Mutating a nanobody against a HicA family toxin

The surface this nanobody covers on its target, a bacterial HicA family toxin from a type II toxin-antitoxin system, runs from the end of a helix across neighbouring strands and their loops. It offers small hydrophobic side chains, some charges and exposed backbone. Every structure and outcome here is computed, not measured.

Target sequence: MPLKPLPYREVKRRLEAAGFGEVSQKGSHVKFAKSTDEGTRTAIVPRHREITIGTLGSILRQAGISVEEFEGL

Starting nanobody: QVQLQESGGGLVQPGGSLRLSCAASGRITGVEQSSWFRQAPGKEREFVATAFYITNETFYADSVQGRFTVSRDNAKNTVYLQMNSLKPEDTAVYYCAINIRIGRLRYEYYWGQGTQVTVSS

Modelled complex:
């Protein structure tokens, strides 16, 4: 399934379902983190009405979440 | 399956302290992190603090850094937020939340009902 642009609220919900939680906010950007046995992973998400496909791809790479995993969240 | 109840809120003068508690009921296994959020009237809910259970790392919003401290008592299934040097801008309903691992790539986030904190002269 190809990625689509999504609003901030939906990206947040899916990251939370994958075990990420908010750990800071600077301006319009929210930092999410998940503790793993290999260390802490982080992803920075802009609080935008629409998050573009390119930005979403970057978020997923930071989070270590495949497109397939993300679409199942 | 998991229910959270905050307590310890109330009215306090500027400069005072409160300790909030968040008691979890039900079967509590697999907690990955606990967090506190707050919402003032007319504002969006904002992040206050997060603690990760595996690493014991803690994170705080800039506005509360150095004044608030998270802790927990695993025997009582309770997390705490110690709030010191309280200011009127800390007035809000405070919510606790916990993230629980329920499967390999499956997590659930549980929220309490909130407790009111009012800091006023």
């Amino acid at each position: 399934m190809p990625l689509k642009p999504l609003p901030y609220r939906e990206v947040k919900r899916r990251l939370e379902a994958a075990g990420f939680g908010e750990v800071s906010q600077k301006g319009s950007h929210v930092k999410f983190a998940k503790s793993t046995d290999e260390g802490t992973r982080t992803a920075i998400v802009p609080r935008h009405r629409e998050i573009t496909i390119g930005t979403l791809g970057s978020i997923l790479r930071q989070a270590g979440i495949s497109v397939e995993e993300f679409e199942g969240l | 399956q998991v229910q959270l109840q905050e307590s310890g809120g109330g009215l306090v003068q500027p400069g005072g302290s409160l300790r909030l508690s968040c008691a979890a009921s039900g079967r509590i296994t697999g907690v990955e992190q606990s967090s506190w959020f707050r919402q003032a009237p007319g504002k969006e809910r904002e992040f206050v603090a997060t603690a990760f259970y595996i690493t014991n790392e803690t994170f705080y919003a800039d506005s509360v850094q150095g004044r608030f401290t998270v802790s927990r008592d695993n025997a009582k299934n309770t997390v705490y937020l110690q709030m010191n040097s309280l200011k009127p801008e800390d007035t809000a309903v405070y919510y606790c939340a916990i993230n629980i691992r329920i499967g390999r790539l499956r997590y659930e986030y549980y929220w309490g009902q909130g407790t009111q904190v009012t800091v006023s002269s």

Numbering is sequential along each chain rather than by an antibody scheme. All mutations are in the binder, and each mutant is compared with the parent, the best design so far, which is replaced only where stated.

1. Changing F to I at position 52, in CDR2, leaves predicted binding about the same. The phenylalanine rests against target V23, A33, K34 and S35, whereas isoleucine only grazes A33, S35 and T40. New contacts may compensate: binder Q33 hydrogen bonds to the backbone of target A33, and binder N99 meets target G19.

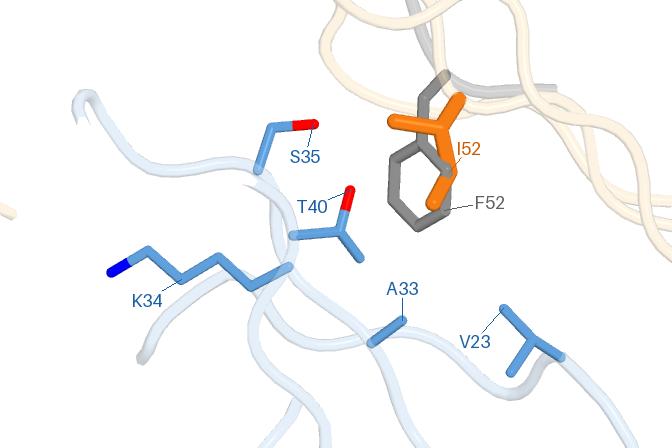
F to I at position 52, with the old side chain gray, the new one orange, and target V23, A33, K34, S35 and T40 blue. In every panel, a dashed line is a polar contact in that particular model; a bond that most other predictions lack is treated as absent in the text.

2. The Y to L mutation at position 107, in CDR3, severely compromises predicted affinity. The tyrosine lies against target A17, A18, G19 and K34, and its backbone hydrogen bonds to that of A17. The mutant cannot be placed reliably on the target. Leucine has the same backbone groups, so the broad ring may be what holds them in position.

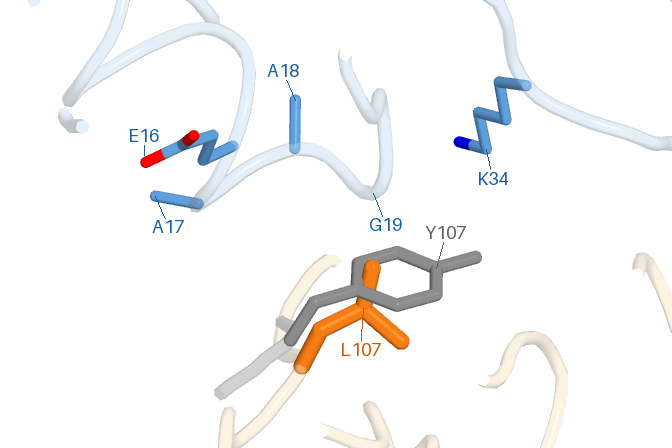
Y to L at position 107, with target A17, A18, G19 and K34.

3. With I to L at position 54, in CDR2, the modelled grip tightens. Isoleucine only brushes target S35, while leucine settles against T36, and binder Q33 gains a hydrogen bond to the backbone of target G19. Moving the branch farther from the backbone probably suits this loop's shape. This mutant becomes the parent.

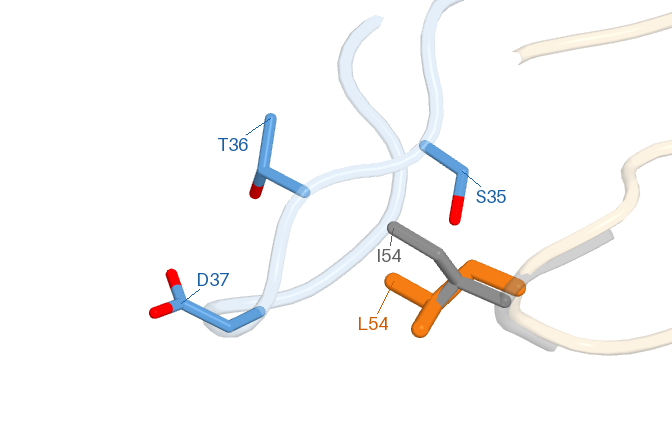
I to L at position 54, with target S35, T36 and D37.

4. According to the prediction, the mutant with E to Q at position 32, in CDR1, binds better than the parent. Glutamate hardly reaches target S35, but glutamine hydrogen bonds to its backbone, plausibly because an amide can donate a hydrogen bond and a carboxylate cannot. Although binder E57 loses its bond to target T40, the mutation is carried forward.

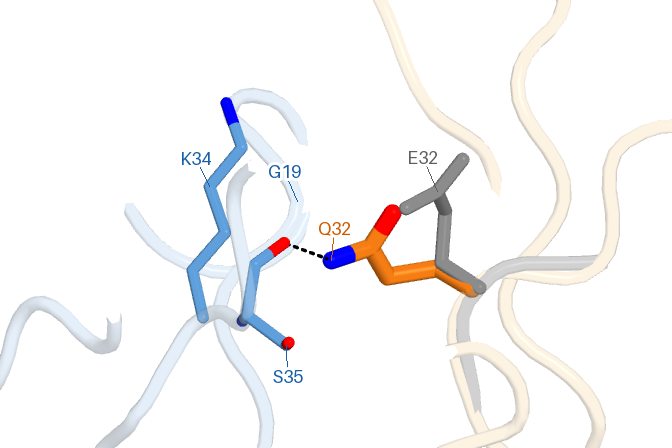
E to Q at position 32, with target G19, K34 and S35.

5. Changing Q to F at position 32 brings a steep decline in predicted binding. The ring contacts target G19 and K34 but cannot replace the hydrogen bond to S35, and binder Q33 loses its bond to target G19. New bonds from binder T55 and E57 do not rescue it, suggesting that this spot prefers a polar partner.

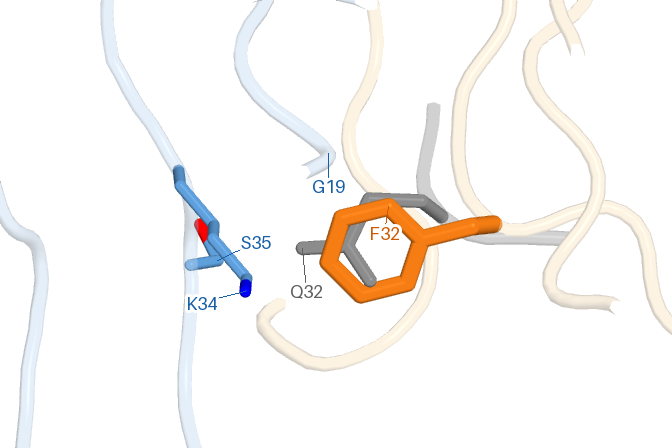
Q to F at position 32, with target G19, K34 and S35.

6. The Y to R mutation at position 107 sharply reduces predicted affinity. No dependable binding arrangement emerges to replace the tyrosine's contacts around target A17 to G19. A flexible, charged side chain is probably a poor substitute for a ring lying on alanines beside target K34.

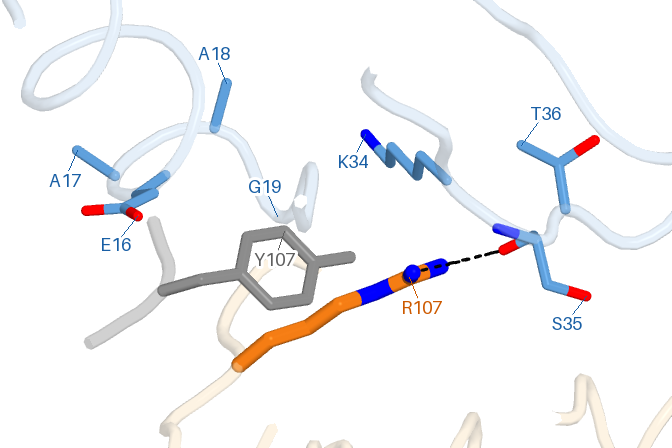
Y to R at position 107, with target E16 to G19 and K34 to T36.

7. With Q to A at position 32 and T to Y at position 50, in CDR2, the modelled grip loosens greatly. Alanine gives up the bond to the target S35 backbone. Tyrosine touches target G21 and V23 but loses threonine's bond to the E22 backbone, and binder F47 comes away from target E22 and S24. Either mutation could be responsible.

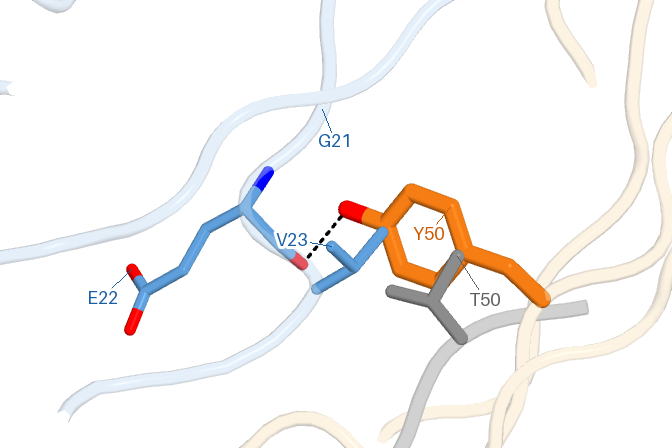
T to Y at position 50, with target G21, E22 and V23.

8. The mutant with T to S at position 55, in CDR2, is predicted to bind much like the parent. Both residues only skim target S35, so threonine's methyl group seems dispensable. Binder E57 regains its bond to target T40 without evident benefit.

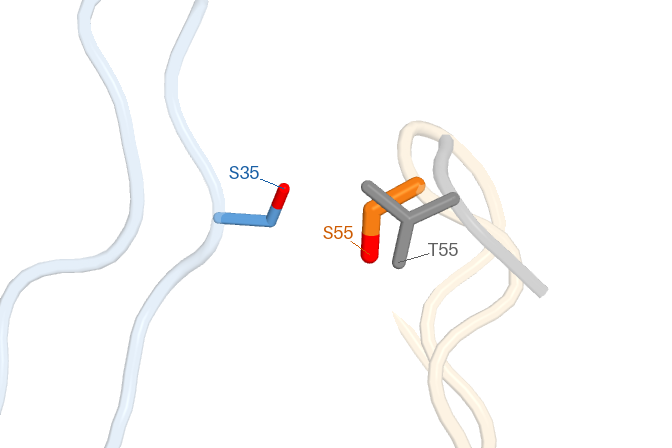
T to S at position 55, with target S35.

9. Changing F to W at position 52 and Y to K at position 109, in CDR3, brings a decline in predicted binding. Lysine replaces packing against target E16 with a salt bridge. Tryptophan gains target K34 but leaves V23 and T40, while binder Q32 switches its bond from target S35 to G19, and binder Q33 loses its own to G19. The larger ring may disturb CDR1, though neither mutation is tested alone.

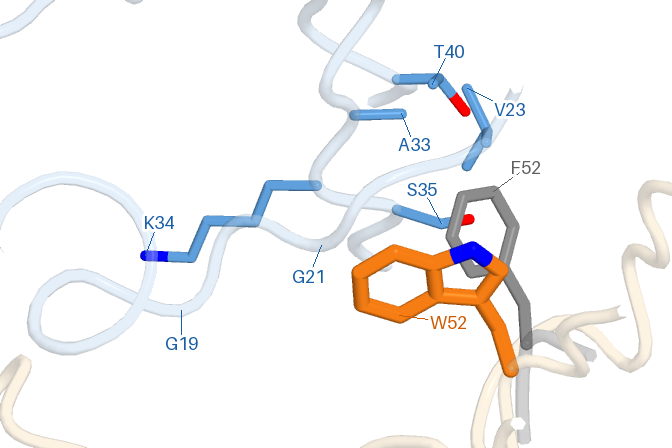
F to W at position 52, with target V23, A33, K34, S35 and T40.

10. Together, T to P at position 50 and F to L at position 52 compromise predicted affinity. Proline stays against target V23 but has no hydroxyl for the E22 backbone. Leucine keeps target A33, S35 and T40 and loses V23. The salt bridge from binder D62 to target K26 also goes, and the cost cannot be assigned to one mutation.

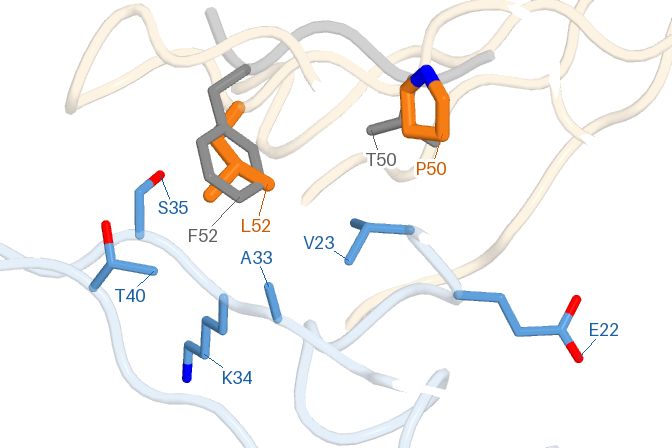
T to P at position 50 and F to L at position 52, with target E22, V23, A33, S35 and T40.

11. With Y to L at position 107, now on the current parent, the modelled grip again loosens drastically. There is no trustworthy placement on the target, so L54 and Q32 apparently cannot make up for the tyrosine's hold on the helix end.

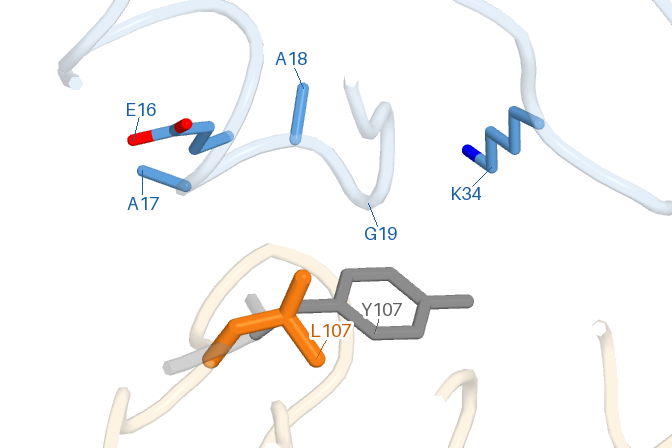
Y to L at position 107, with target E16 to G19 and K34.

12. The mutant with L to N at position 54 is predicted to bind about as well as the parent. Packing against target S35 and T36 gives way to a hydrogen bond with S35. That looks like an even trade on a loop whose residues offer both carbon surface and polar groups.

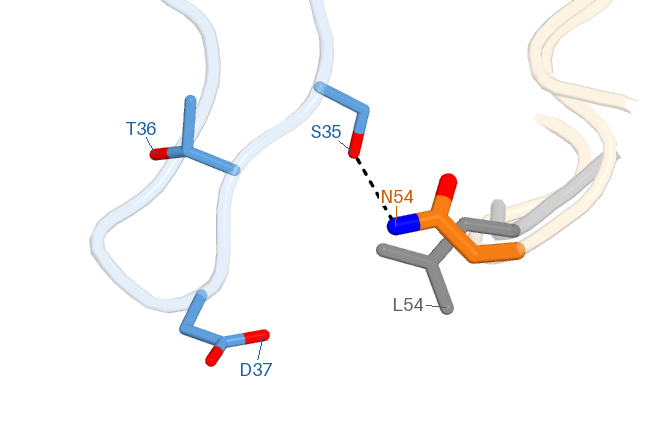
L to N at position 54, with target S35, T36 and D37.

13. Changing F to V at position 52 causes a large decline in predicted binding. Of target V23, A33, S35 and T40, valine retains only S35, and binder Q33 shifts its bond from target G19 to A33. Valine may be too short, although the contacts do not fully explain why isoleucine is tolerated on the earlier parent.

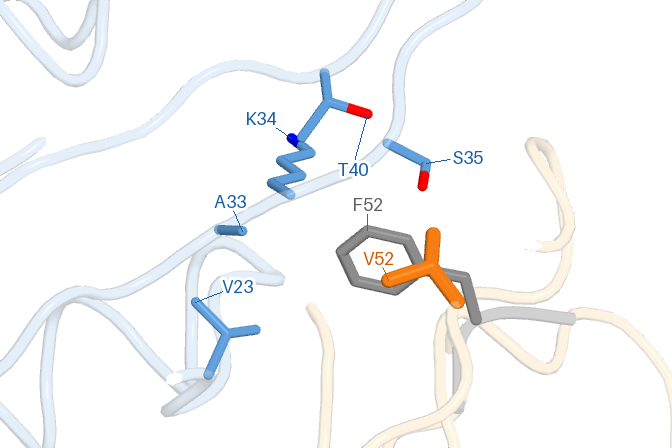
F to V at position 52, with target V23, A33, S35 and T40.

14. Combining F to L at position 52 with L to G at position 105, in CDR3, boosts predicted affinity. L52 packs against only target S35, and position 105 remains at the fringe, near target A17 and L73. The new contacts are in CDR1: Q32 adds packing with target G19 and a further bond to S35, and binder Q33 reaches the target G21 backbone. Better seating of that loop may explain the gain, with neither mutation separately creditable. Both enter the parent.

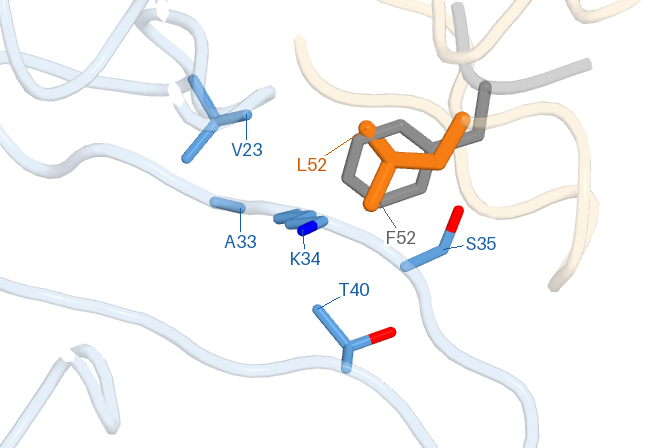
F to L at position 52, with target V23, A33, K34, S35 and T40.

15. With G to R at position 105, the modelled grip neither tightens nor loosens. Like glycine, arginine makes only glancing contact with target A17, A18 and L73. It also approaches target E69, but forms no salt bridge.

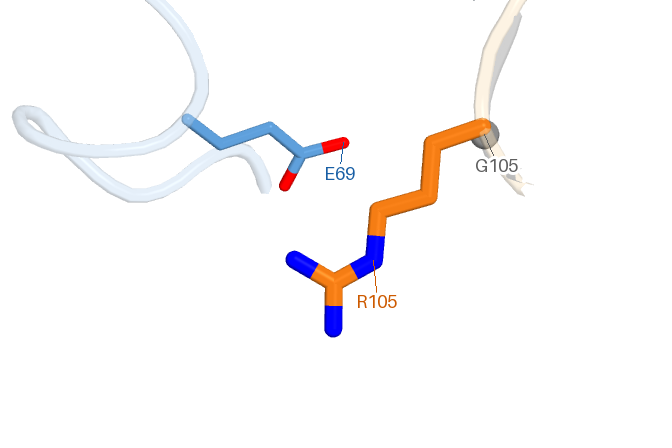
G to R at position 105, with target E69.

16. According to the prediction, the mutant with G to T at position 105 binds much as the parent does. Threonine merely brushes target A17 and A18, which suggests that this position does not depend on glycine's flexibility.

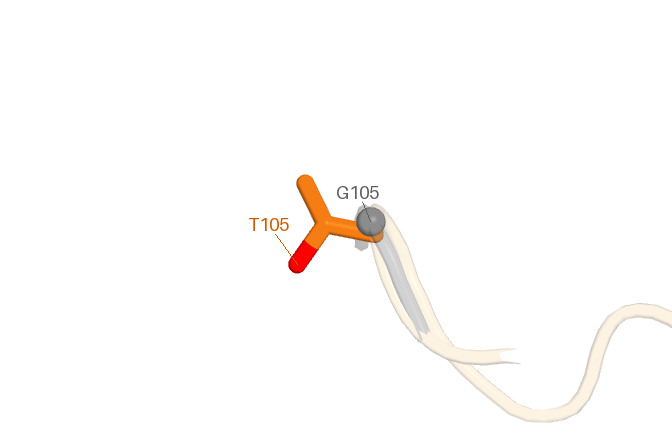
G to T at position 105, with no target residue close enough to draw.

17. Changing T to L at position 50 lowers predicted binding. Leucine contacts target G21 and V23 but cannot bond to the E22 backbone, and binder Q33 loses its bonds to target G21 and A33. This single mutation supports a need for threonine's hydroxyl, its small size or both, consistent with the tyrosine and proline mutants.

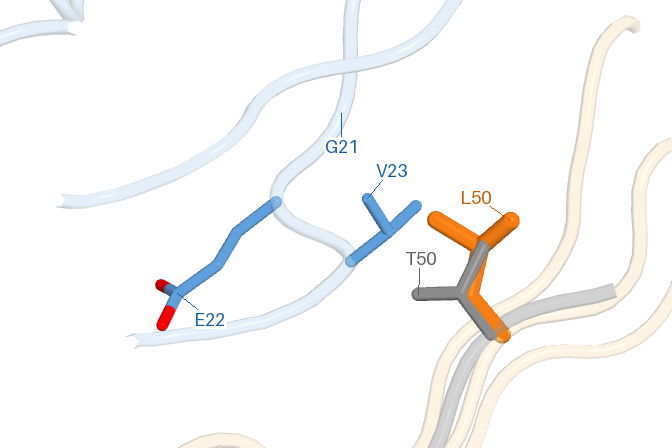
T to L at position 50, with target G21, E22 and V23.

18. Mutating Y to L at both positions 107 and 109 badly compromises predicted affinity. In the parent these rings cover target E16 to G19, and without them no reliable complex is obtained. Leucine at 107 is already very damaging alone, so this says little about position 109.

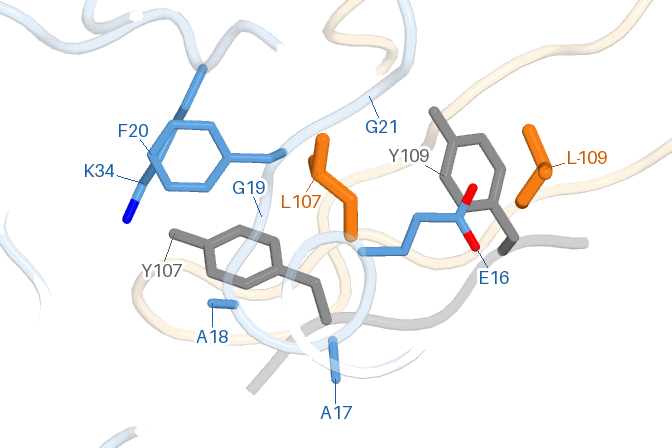
Y to L at positions 107 and 109, with target E16 to G21 and K34.

19. With Q to S at position 32 and Q to N at position 33, both in CDR1, the modelled grip tightens. Serine leaves target K34 and S35, stays against G19 and bonds to its backbone. Asparagine keeps the bond to target G19 and drops those to G21 and A33, while binder L52 gains contact with target A33. The shorter side chains may fit more snugly, but the contacts alone do not explain the gain or separate the mutations. Both are kept.

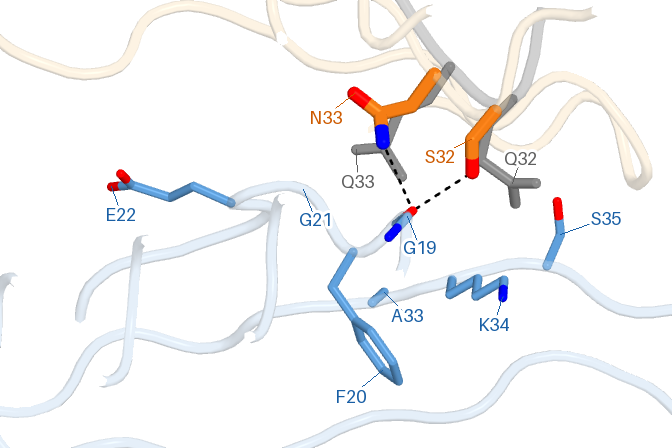
Q to S at position 32 and Q to N at position 33, with target G19, G21, A33, K34 and S35.

That last mutant is the best overall. It carries S32, N33, L52, L54 and G105, has a confidently modelled interface, and is predicted to bind far better than the starting nanobody.

Final sequence: QVQLQESGGGLVQPGGSLRLSCAASGRITGVSNSSWFRQAPGKEREFVATALYLTNETFYADSVQGRFTVSRDNAKNTVYLQMNSLKPEDTAVYYCAINIRIGRGRYEYYWGQGTQVTVSS

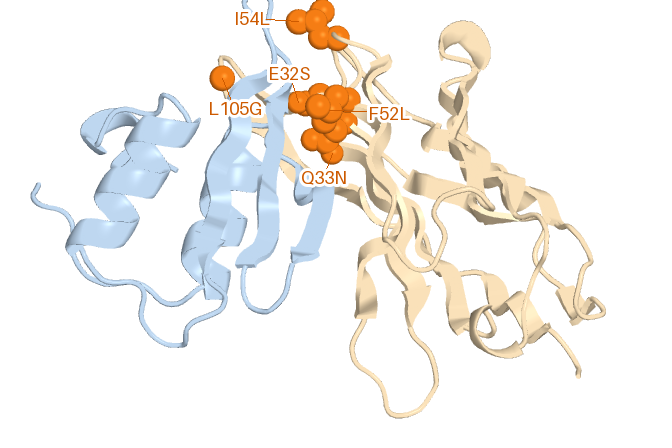
The final complex, with the target pale blue, the binder pale orange and the side chains that differ from the start as orange spheres.

For this target, the predictions favor a tyrosine at binder position 107, lying over target A17 to G19, and a threonine at binder position 50, bonding to the target E22 backbone beside V23. At positions 32 and 33 they favor neutral hydrogen bond donors, with the short serine and asparagine pair at target G19 doing best. Position 52 suits a medium or fairly large hydrophobic residue, depending on its neighbours, and position 54 takes leucine or asparagine against the target S35 loop. Positions 55 and 105 allow some variety. Binder F47 and F59 against target V23, and binder D62 paired with target K26, also line the interface, although they are never mutated.

The predictions argue against leucine or arginine at 107, leucine at 50, phenylalanine at 32 and valine at 52. They also caution against chasing extra hydrogen bonds or salt bridges, since a close fit to the target's exposed backbone appears to matter more.